# Designing an antibody Fv against a Bacteroidales thioredoxin

The target is thioredoxin from Bacteroidales: MAKVITDSSFTSELNENKVMVVEIGAPGCGPCKALSKTLEEIEPSFAEKVAFFNGDMGSGDVDDLCMEYRVMSAPTLLFFKDGELSEKMTGAVKKEQIEQKLNSLIG

The starting Fv, numbered sequentially along each chain (H: heavy, L: light; target residues have no prefix): VH: EVQLVESGGGLVKPGGSLKLSCAASGFTFSDYRMSWVRQTPEKRLEWVAMITKYRGLQYYPDSVKGRFTISRDNAKNTLYLQMSSLRSEDTAMYYCARGKGPQGTDYWGQGTLVTVSA VL: DIQMTQSPASQSASLGESVTITCLASQTIFKALAWYQQKPGKSPQLLIYAADNLADGVPSRFSGSGSGTKFSFKISSLQAEDFVSYYCQQMLIYPSTFGGGTKLEIK

The two are predicted to dock like this:
Amino acid sequence: MAKVITDSSFTSELNENKVMVVEIGAPGCGPCKALSKTLEEIEPSFAEKVAFFNGDMGSGDVDDLCMEYRVMSAPTLLFFKDGELSEKMTGAVKKEQIEQKLNSLIG
Amino acid sequence: EVQLVESGGGLVKPGGSLKLSCAASGFTFSDYRMSWVRQTPEKRLEWVAMITKYRGLQYYPDSVKGRFTISRDNAKNTLYLQMSSLRSEDTAMYYCARGKGPQGTDYWGQGTLVTVSA
Amino acid sequence: DIQMTQSPASQSASLGESVTITCLASQTIFKALAWYQQKPGKSPQLLIYAADNLADGVPSRFSGSGSGTKFSFKISSLQAEDFVSYYCQQMLIYPSTFGGGTKLEIK
Repeated sequence: MAKVITDSSFTSELNENKVMVVEIGAPGCGPCKALSKTLEEIEPSFAEKVAFFNGDMGSGDVDDLCMEYRVMSAPTLLFFKDGELSEKMTGAVKKEQIEQKLNSLIG
Repeated sequence: EVQLVESGGGLVKPGGSLKLSCAASGFTFSDYRMSWVRQTPEKRLEWVAMITKYRGLQYYPDSVKGRFTISRDNAKNTLYLQMSSLRSEDTAMYYCARGKGPQGTDYWGQGTLVTVSA
Repeated sequence: DIQMTQSPASQSASLGESVTITCLASQTIFKALAWYQQKPGKSPQLLIYAADNLADGVPSRFSGSGSGTKFSFKISSLQAEDFVSYYCQQMLIYPSTFGGGTKLEIK
């Protein structure tokens, strides 16, 4: 189950997690719900090495994050390693793409 | 009661500068993103600046980027818009607006008129 | 940037009739849409948020619907104070853009 991330928690989580993934969704976003389900299926295999978070664009609580990483659509996945953005994926992202990226980051 | 009161508008020549202020009351100002929205003489609404609540990051559309600067003073509950290199197409009523996520812009001030004319 | 196309630009109607105003988004905004009323000489006021939720204190004769790219705003049983201007706004990404407005005039 992904934890909620906000602008106030982002820096601390980024510092505490060597690899982390942030899913940014939006109100009434069907594709976001589908991607969240995919991430729930993936998470058990990566939970020891990857932290999973979600945020809601337009909530007012992730405005800084969305502006800094130029999140301009939902869903958007942001992949971080060692405090730096490694990949940004938007739209209909397949399970295999996510798994490949996560394996490369934990490797 | 939420109130937003703009001031500082007036008549200015092209190339000139103005600083608008918006005094906020009736809510915890620092908890909200704030924006300036303008309405042209043709009644079109145009968002022109936003400042985030946490780090105060600023966003501008291309039409005003480099000429307008939004800022906030949370201790004084005041939002500002510094306008420079003004053009005739900047003539508009300027509104201070409070944003609350997907709930939209839930409170607007009464506006302050900026007229840019030779 | 997301363009919002609002139609009609003006509409005549009689007291007691119903009217529908539309906004089209150039790309999906899911349900991140707000509707505003503006009386002459006054600032806009929020009527509907997240496409179909009435703001506090808004009469039930106002309603909104839609998701994705097509949105409708309806006023049932028009009253004299309703013959003013209406705007939509997408609330998904910056720059947050408005429709061109609809002026409703009494026939």

Every structure and outcome here reflects a computed view of the interface, and none was measured in a laboratory.

## Step 1. What do H:R33N/L:L92W do together?

H:R33 forms a salt bridge with D63 and a hydrogen bond to the G58 backbone, while L:L92 rests against M57. The variant ranks far worse than the starting design, which remains the incumbent, and cannot be placed reliably. Lost charge pairing or crowding by tryptophan could each be responsible.

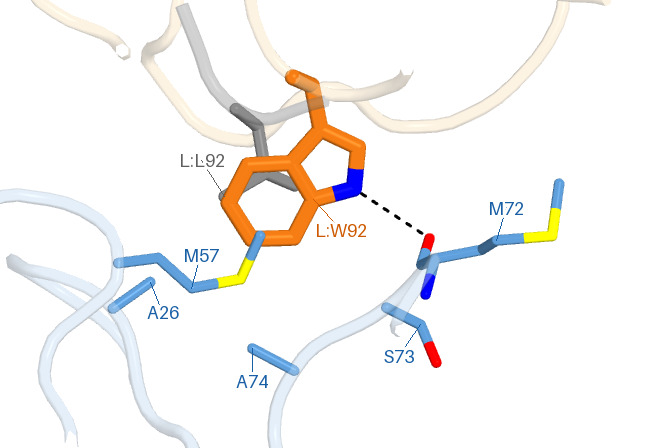
L:L92W, with the old side chain gray, the new one orange, and target residues including M57 and M72 blue. Each close-up shows one of several predicted models, with close polar atoms joined by dashes; the text counts only contacts that most of the models share.

## Step 2. How does L:L92V fare?

L:L92 makes a hydrophobic contact with M57. With valine, the design is predicted to bind worse. The shorter side chain only grazes M72, and the pose shifts: H:T52 loses its hydrogen bond to D64, and H:K53 trades D61 for D7 and the G60 backbone. Leucine's reach probably helps set the binder's orientation.

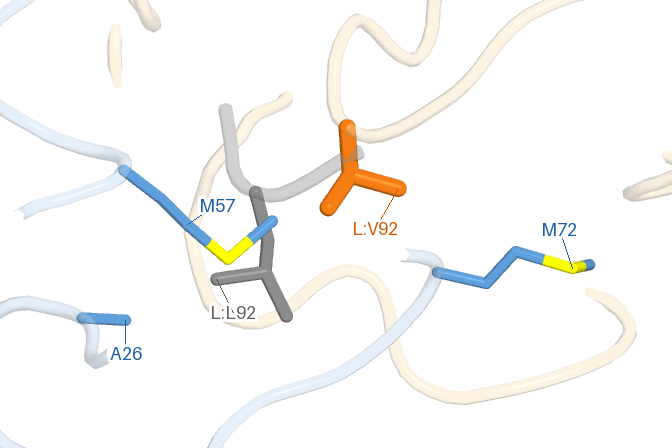
L:L92V beside target A26, M57 and M72.

## Step 3. What comes of H:R55Y/L:F30Y?

H:R55 pairs with D64 and E68, and L:F30 lies against A26, G28, C29 and A74. The result ranks worse, with an uncertain binding mode. Tyrosine cannot reproduce arginine's salt bridges, a plausible cost, though this step does not separate the replacements.

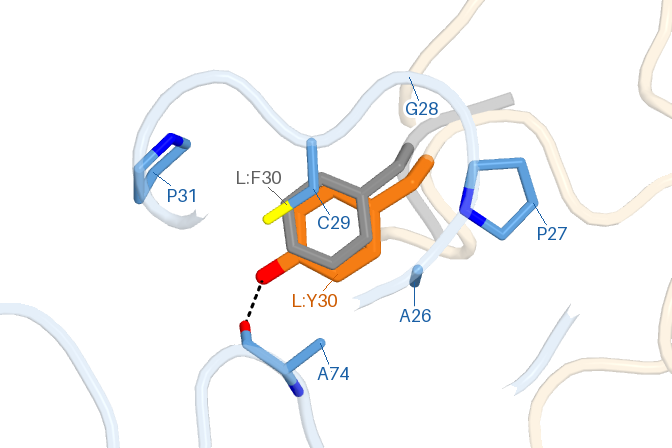
L:F30Y near target A26 to C29, P31 and A74.

## Step 4. What about H:Y54P/L:L92F?

H:Y54 contacts D7 and S8, and L:L92 meets M57. Predicted binding is far worse, and no dependable complex emerges. Proline may distort CDR-H2 as well as removing the aromatic contact, and phenylalanine may fit poorly in leucine's space.

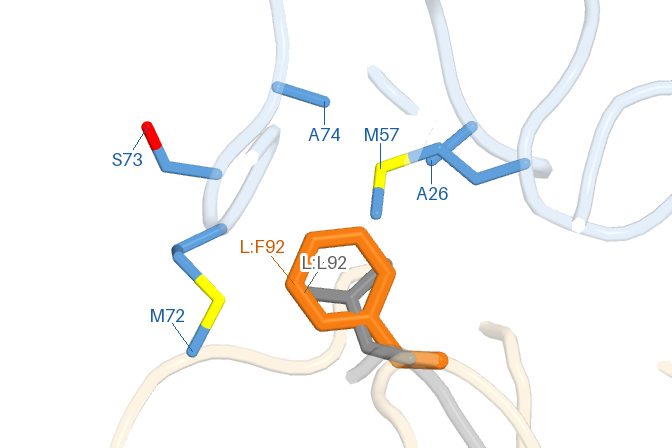
L:L92F among target A26, M57, M72, S73 and A74.

## Step 5. How do H:R33Q/H:R55E compare with the arginines?

H:R33 engages D63, while H:R55 engages D64 and E68. The variant ranks far worse, and its placement is unresolved. The likely reason is electrostatic: both positive charges disappear, and a negative one is introduced opposite an acidic helix.

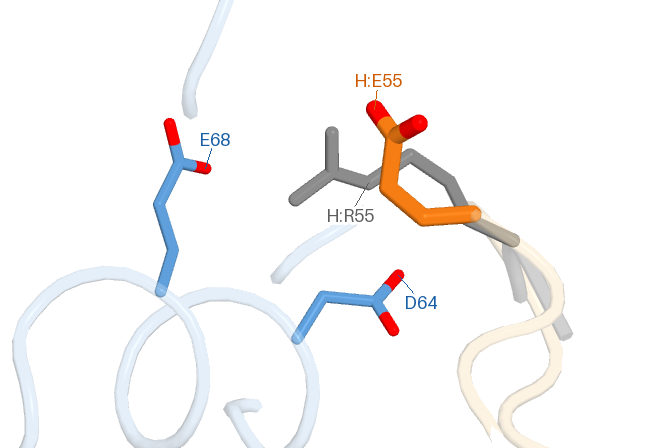
H:R55E with target D64 and E68.

## Step 6. What follows from H:T52Y/H:Q58Y?

H:T52 sits against D63 and M67 and hydrogen-bonds to D64, whereas H:Q58 only brushes M67. This design is predicted to bind far worse, with no trustworthy pose. Tyrosine may be too large for threonine's close-fitting site, although H:Q58Y could contribute.

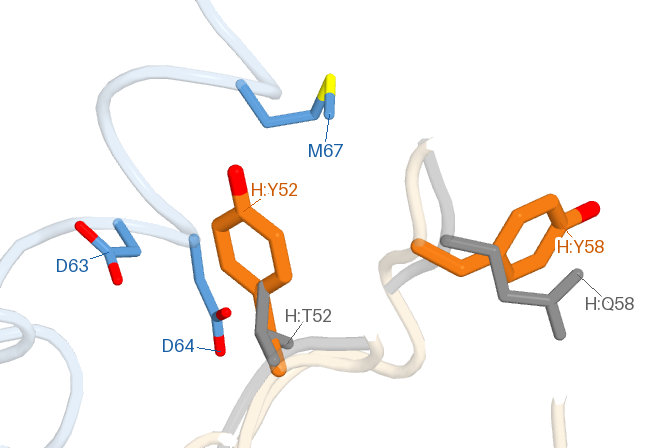
H:T52Y/H:Q58Y beside target D63, D64 and M67.

## Step 7. What does H:L57Q change?

H:L57 lies across D64 and M67. Glutamine ranks far worse and leaves the binding geometry uncertain. A neutral, polar amide is probably a poor substitute for leucine's hydrophobic surface next to methionine.

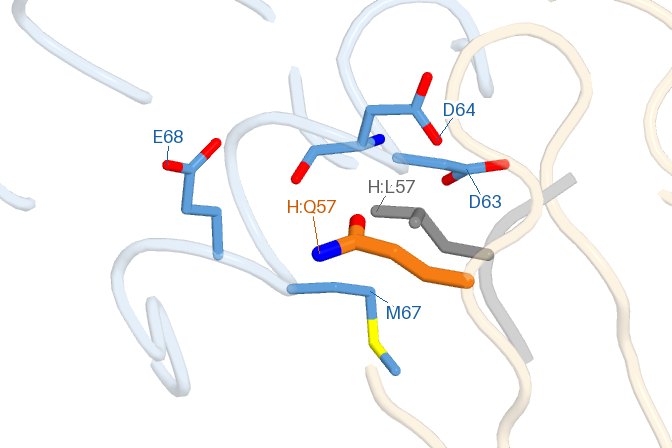
H:L57Q near target D63, D64, M67 and E68.

## Step 8. And what about H:L57K?

The same leucine, touching D64 and M67, now becomes lysine. The design ranks worse than the incumbent. Lysine keeps the D64 contact and pairs with E68, but leaves M67, which L:Y94 now meets. Meanwhile H:R55 loses its salt bridge to D64, so the new charge pair seems to offer only partial compensation.

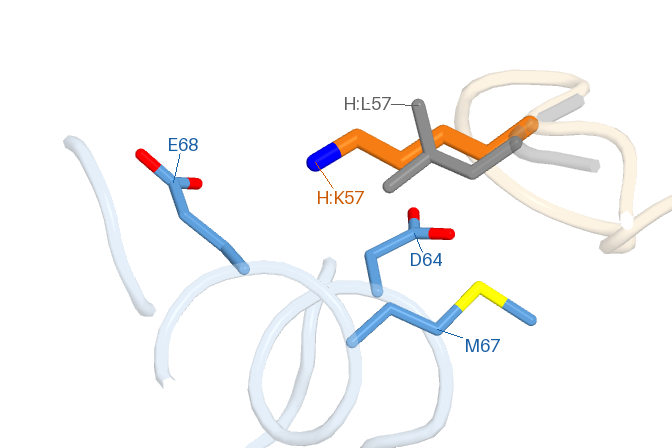
H:L57K with target D64, M67 and E68.

## Step 9. Where does the pair H:K53N/L:L92E rank?

H:K53 forms a salt bridge with D61, and L:L92 contacts M57. The pair ranks far worse, without a reliable pose. Removing a positive charge near acidic residues could hurt, as could putting a carboxylate at a hydrophobic contact.

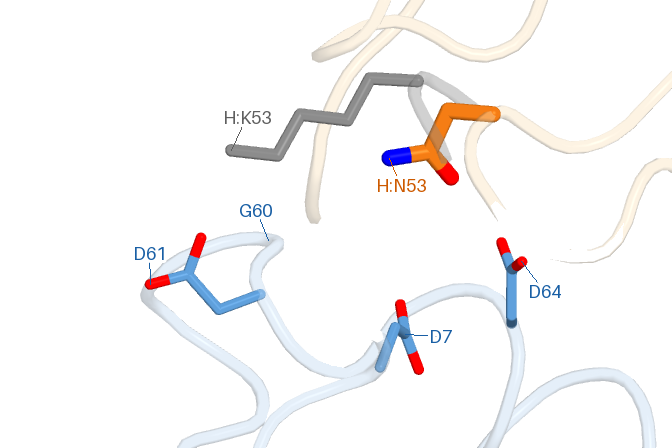
H:K53N near target D7, G60, D61 and D64.

## Step 10. What is the effect of H:T52K/H:L57D?

H:T52 hydrogen-bonds to D64, and both it and H:L57 touch M67. Binding is predicted to be far worse, so the starting design is still the incumbent. The new contacts are uncertain, but lysine may crowd the helix, and aspartate may repel D64.

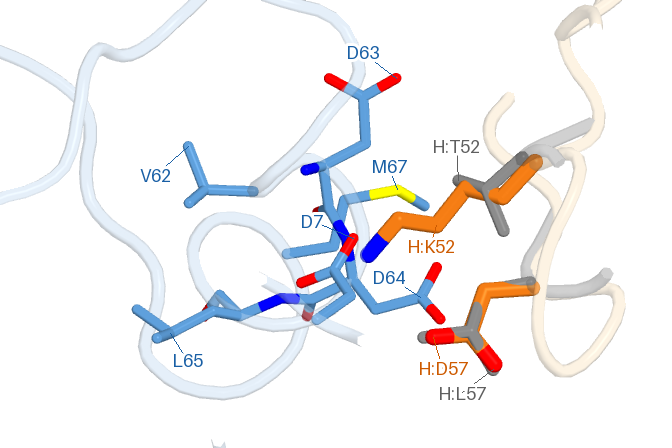
H:T52K/H:L57D laid onto the incumbent's pose, near target D63, D64 and M67.

## Step 11. What happens with H:G101K/H:P102K?

In CDR-H3, H:G101 skims G58, S59 and G60, and H:P102 rests on P27. The variant ranks better and becomes the incumbent. H:K101 contacts S59, while H:K102 leaves P27 and only brushes G58 and S59. These modest contacts hardly explain the gain; attraction to the nearby acidic surface may contribute.

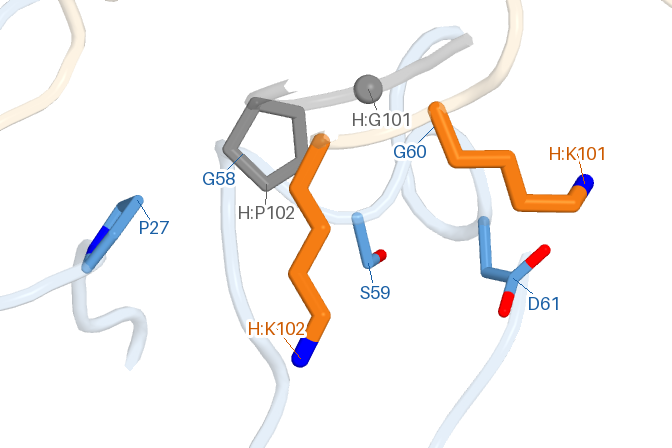
H:G101K/H:P102K with target P27 and G58 to D61.

## Step 12. How do H:Y59K/L:K31F fare?

H:Y59 touches M67, while L:K31 meets G28 and shares a backbone hydrogen bond with P27. Together the replacements rank worse. H:K59 still reaches M67, but L:F31 retains only a glancing contact with P27, and H:R55 loses its D64 salt bridge. Either loosened region could account for the decline.

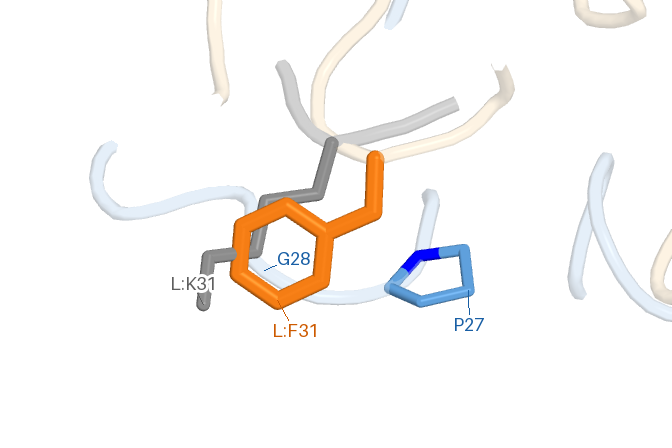
L:K31F beside target P27 and G28.

## Step 13. What do L:I29V/L:Y94F change?

L:I29 has no consistent target contact, and L:Y94 just reaches D63. This design is predicted to bind better, and both replacements carry forward. L:V29 also lacks a steady contact, but L:F94 settles against D63, and L:A32 now meets P27. Trimming these side chains may let the light-chain loops sit closer.

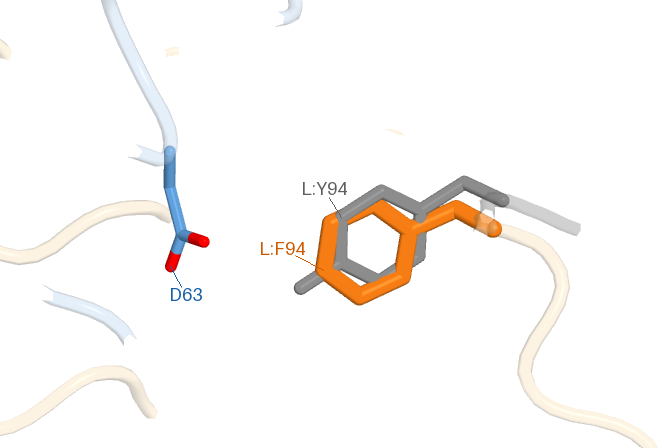
L:Y94F next to target D63.

## Step 14. What comes of H:L57H/L:L92P?

H:L57 contacts D64 and M67, and L:L92 contacts M57. The variant ranks far worse. Histidine preserves leucine's contacts and adds a hydrogen bond to D64, and H:R55 gains one to T11. Proline, however, scarcely reaches M57, and L:I93 loses M72. That suggests a disturbed CDR-L3, without isolating the cause.

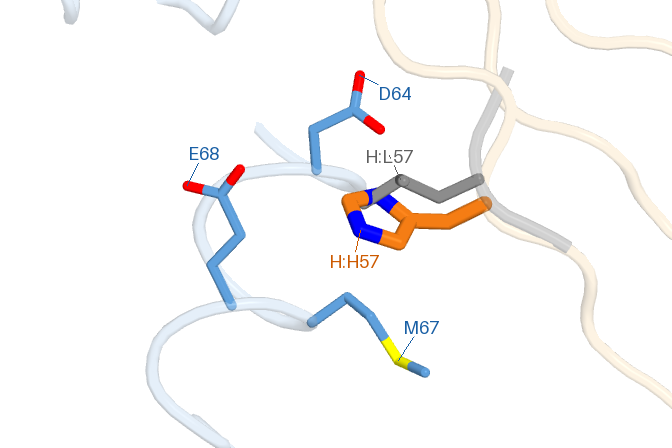
H:L57H with target D64, M67 and E68.

## Step 15. What does L:L92W do alone?

The leucine against M57 becomes tryptophan, this time with H:R33 intact. Predicted binding is far worse, and the complex has no well-defined arrangement. Since the smaller valine also ranks worse, this site appears to favor leucine's particular size and shape.

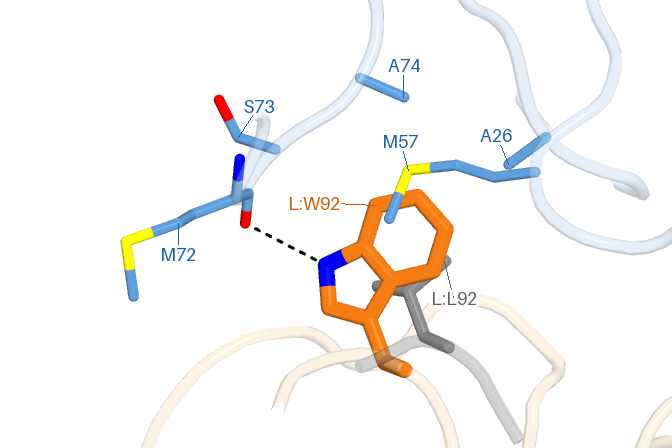
L:L92W among target A26, M57, M72, S73 and A74.

## Step 16. How does L:A32L compare with the incumbent?

L:A32 touches P27. Leucine ranks better and is kept. It spans P27 and G58, while H:M50 gains contact with M67 and H:K102 settles against G58 with a backbone hydrogen bond. The larger side chain probably fills spare room and steadies the neighboring CDR-H3.

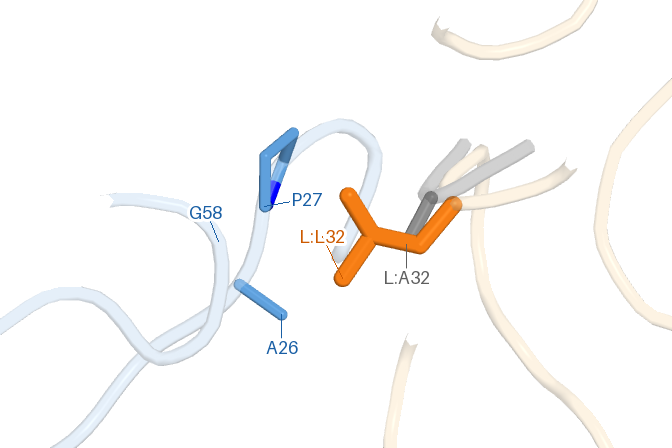
L:A32L near target A26, P27 and G58.

## Step 17. What is the effect of H:Q58T/L:F30Y?

H:Q58 grazes M67, and L:F30 covers A26, G28, C29 and A74. The ranking is about the same, so the incumbent stays. H:T58 remains peripheral. L:Y30 hydrogen-bonds to the A74 backbone but leaves G28, and packing is lost between H:T52 and D64 and between L:F94 and D63. Gains and losses may cancel.

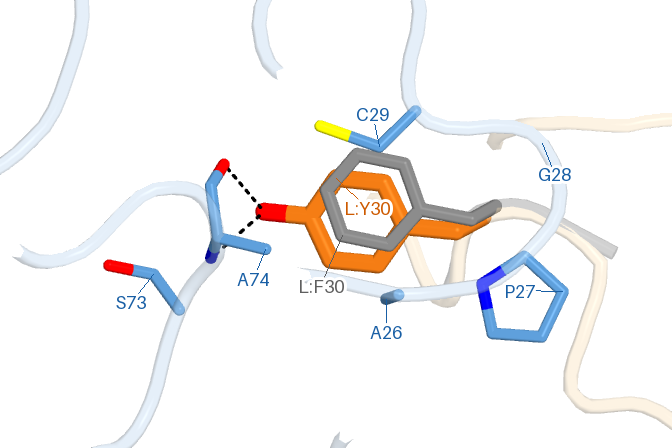
L:F30Y beside target A26 to C29, S73 and A74.

## Step 18. What happens with L:F30W/L:K31L?

L:F30 contacts A26, G28, C29 and A74, while L:K31 touches G28 and bonds to the P27 backbone. The variant is predicted to bind better and becomes the incumbent. Tryptophan keeps A26, G28 and C29, reaches P31 and hydrogen-bonds to the A74 backbone. Leucine retains the backbone bond and lies against both P27 and G28. Broader nonpolar coverage probably helps, though neither replacement can be credited alone.

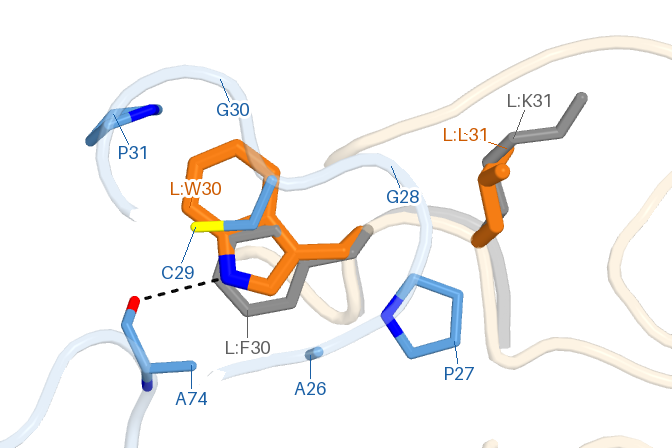
L:F30W/L:K31L with target A26 to P31 and A74.

## What does this target want from a binder?

The best design carries H:G101K/H:P102K and L:I29V/L:F30W/L:K31L/L:A32L/L:Y94F. It ranks far better than the start, and its interface is predicted with confidence.

Its sequence is: VH: EVQLVESGGGLVKPGGSLKLSCAASGFTFSDYRMSWVRQTPEKRLEWVAMITKYRGLQYYPDSVKGRFTISRDNAKNTLYLQMSSLRSEDTAMYYCARGKKKQGTDYWGQGTLVTVSA VL: DIQMTQSPASQSASLGESVTITCLASQTVWLLLAWYQQKPGKSPQLLIYAADNLADGVPSRFSGSGSGTKFSFKISSLQAEDFVSYYCQQMLIFPSTFGGGTKLEIK

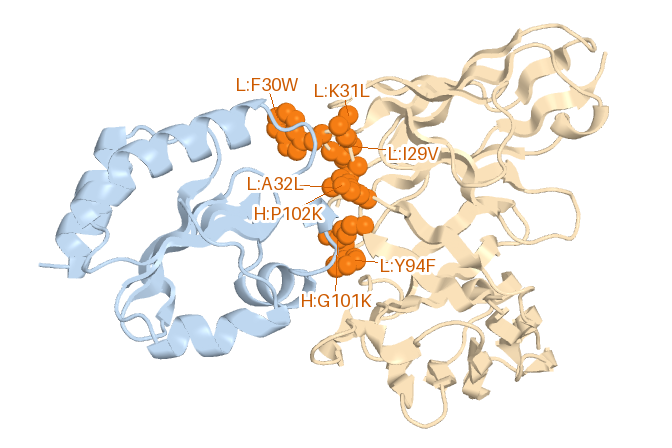
The final complex, with the target pale blue, the binder pale orange and the side chains that differ from the start as orange spheres.

The predictions favor positive charge opposite the target's acidic stretch: H:R33 and, in the final model, H:K101 pair with D63, H:K53 with D61, and H:R55 with D64 and E68. Among these charges they favor a small hydrogen-bonding residue, H:T52, at D64, and a hydrophobic one, H:L57, at M67.

Around target A26 to P31, they favor a large aromatic ring with aliphatic neighbors, supplied by L:W30, L:L31 and L:L32. In CDR-L3, L:L92 against M57 outranks every variant that replaces it, with L:I93 covering M72 and L:F94 lying on D63 and M67.

The predictions argue against resizing L:L92 or making H:L57 polar. On the less direct evidence of paired replacements, they also disfavor removing the heavy chain's salt bridges, adding acidic side chains, enlarging H:T52, and introducing proline at H:Y54 or L:L92.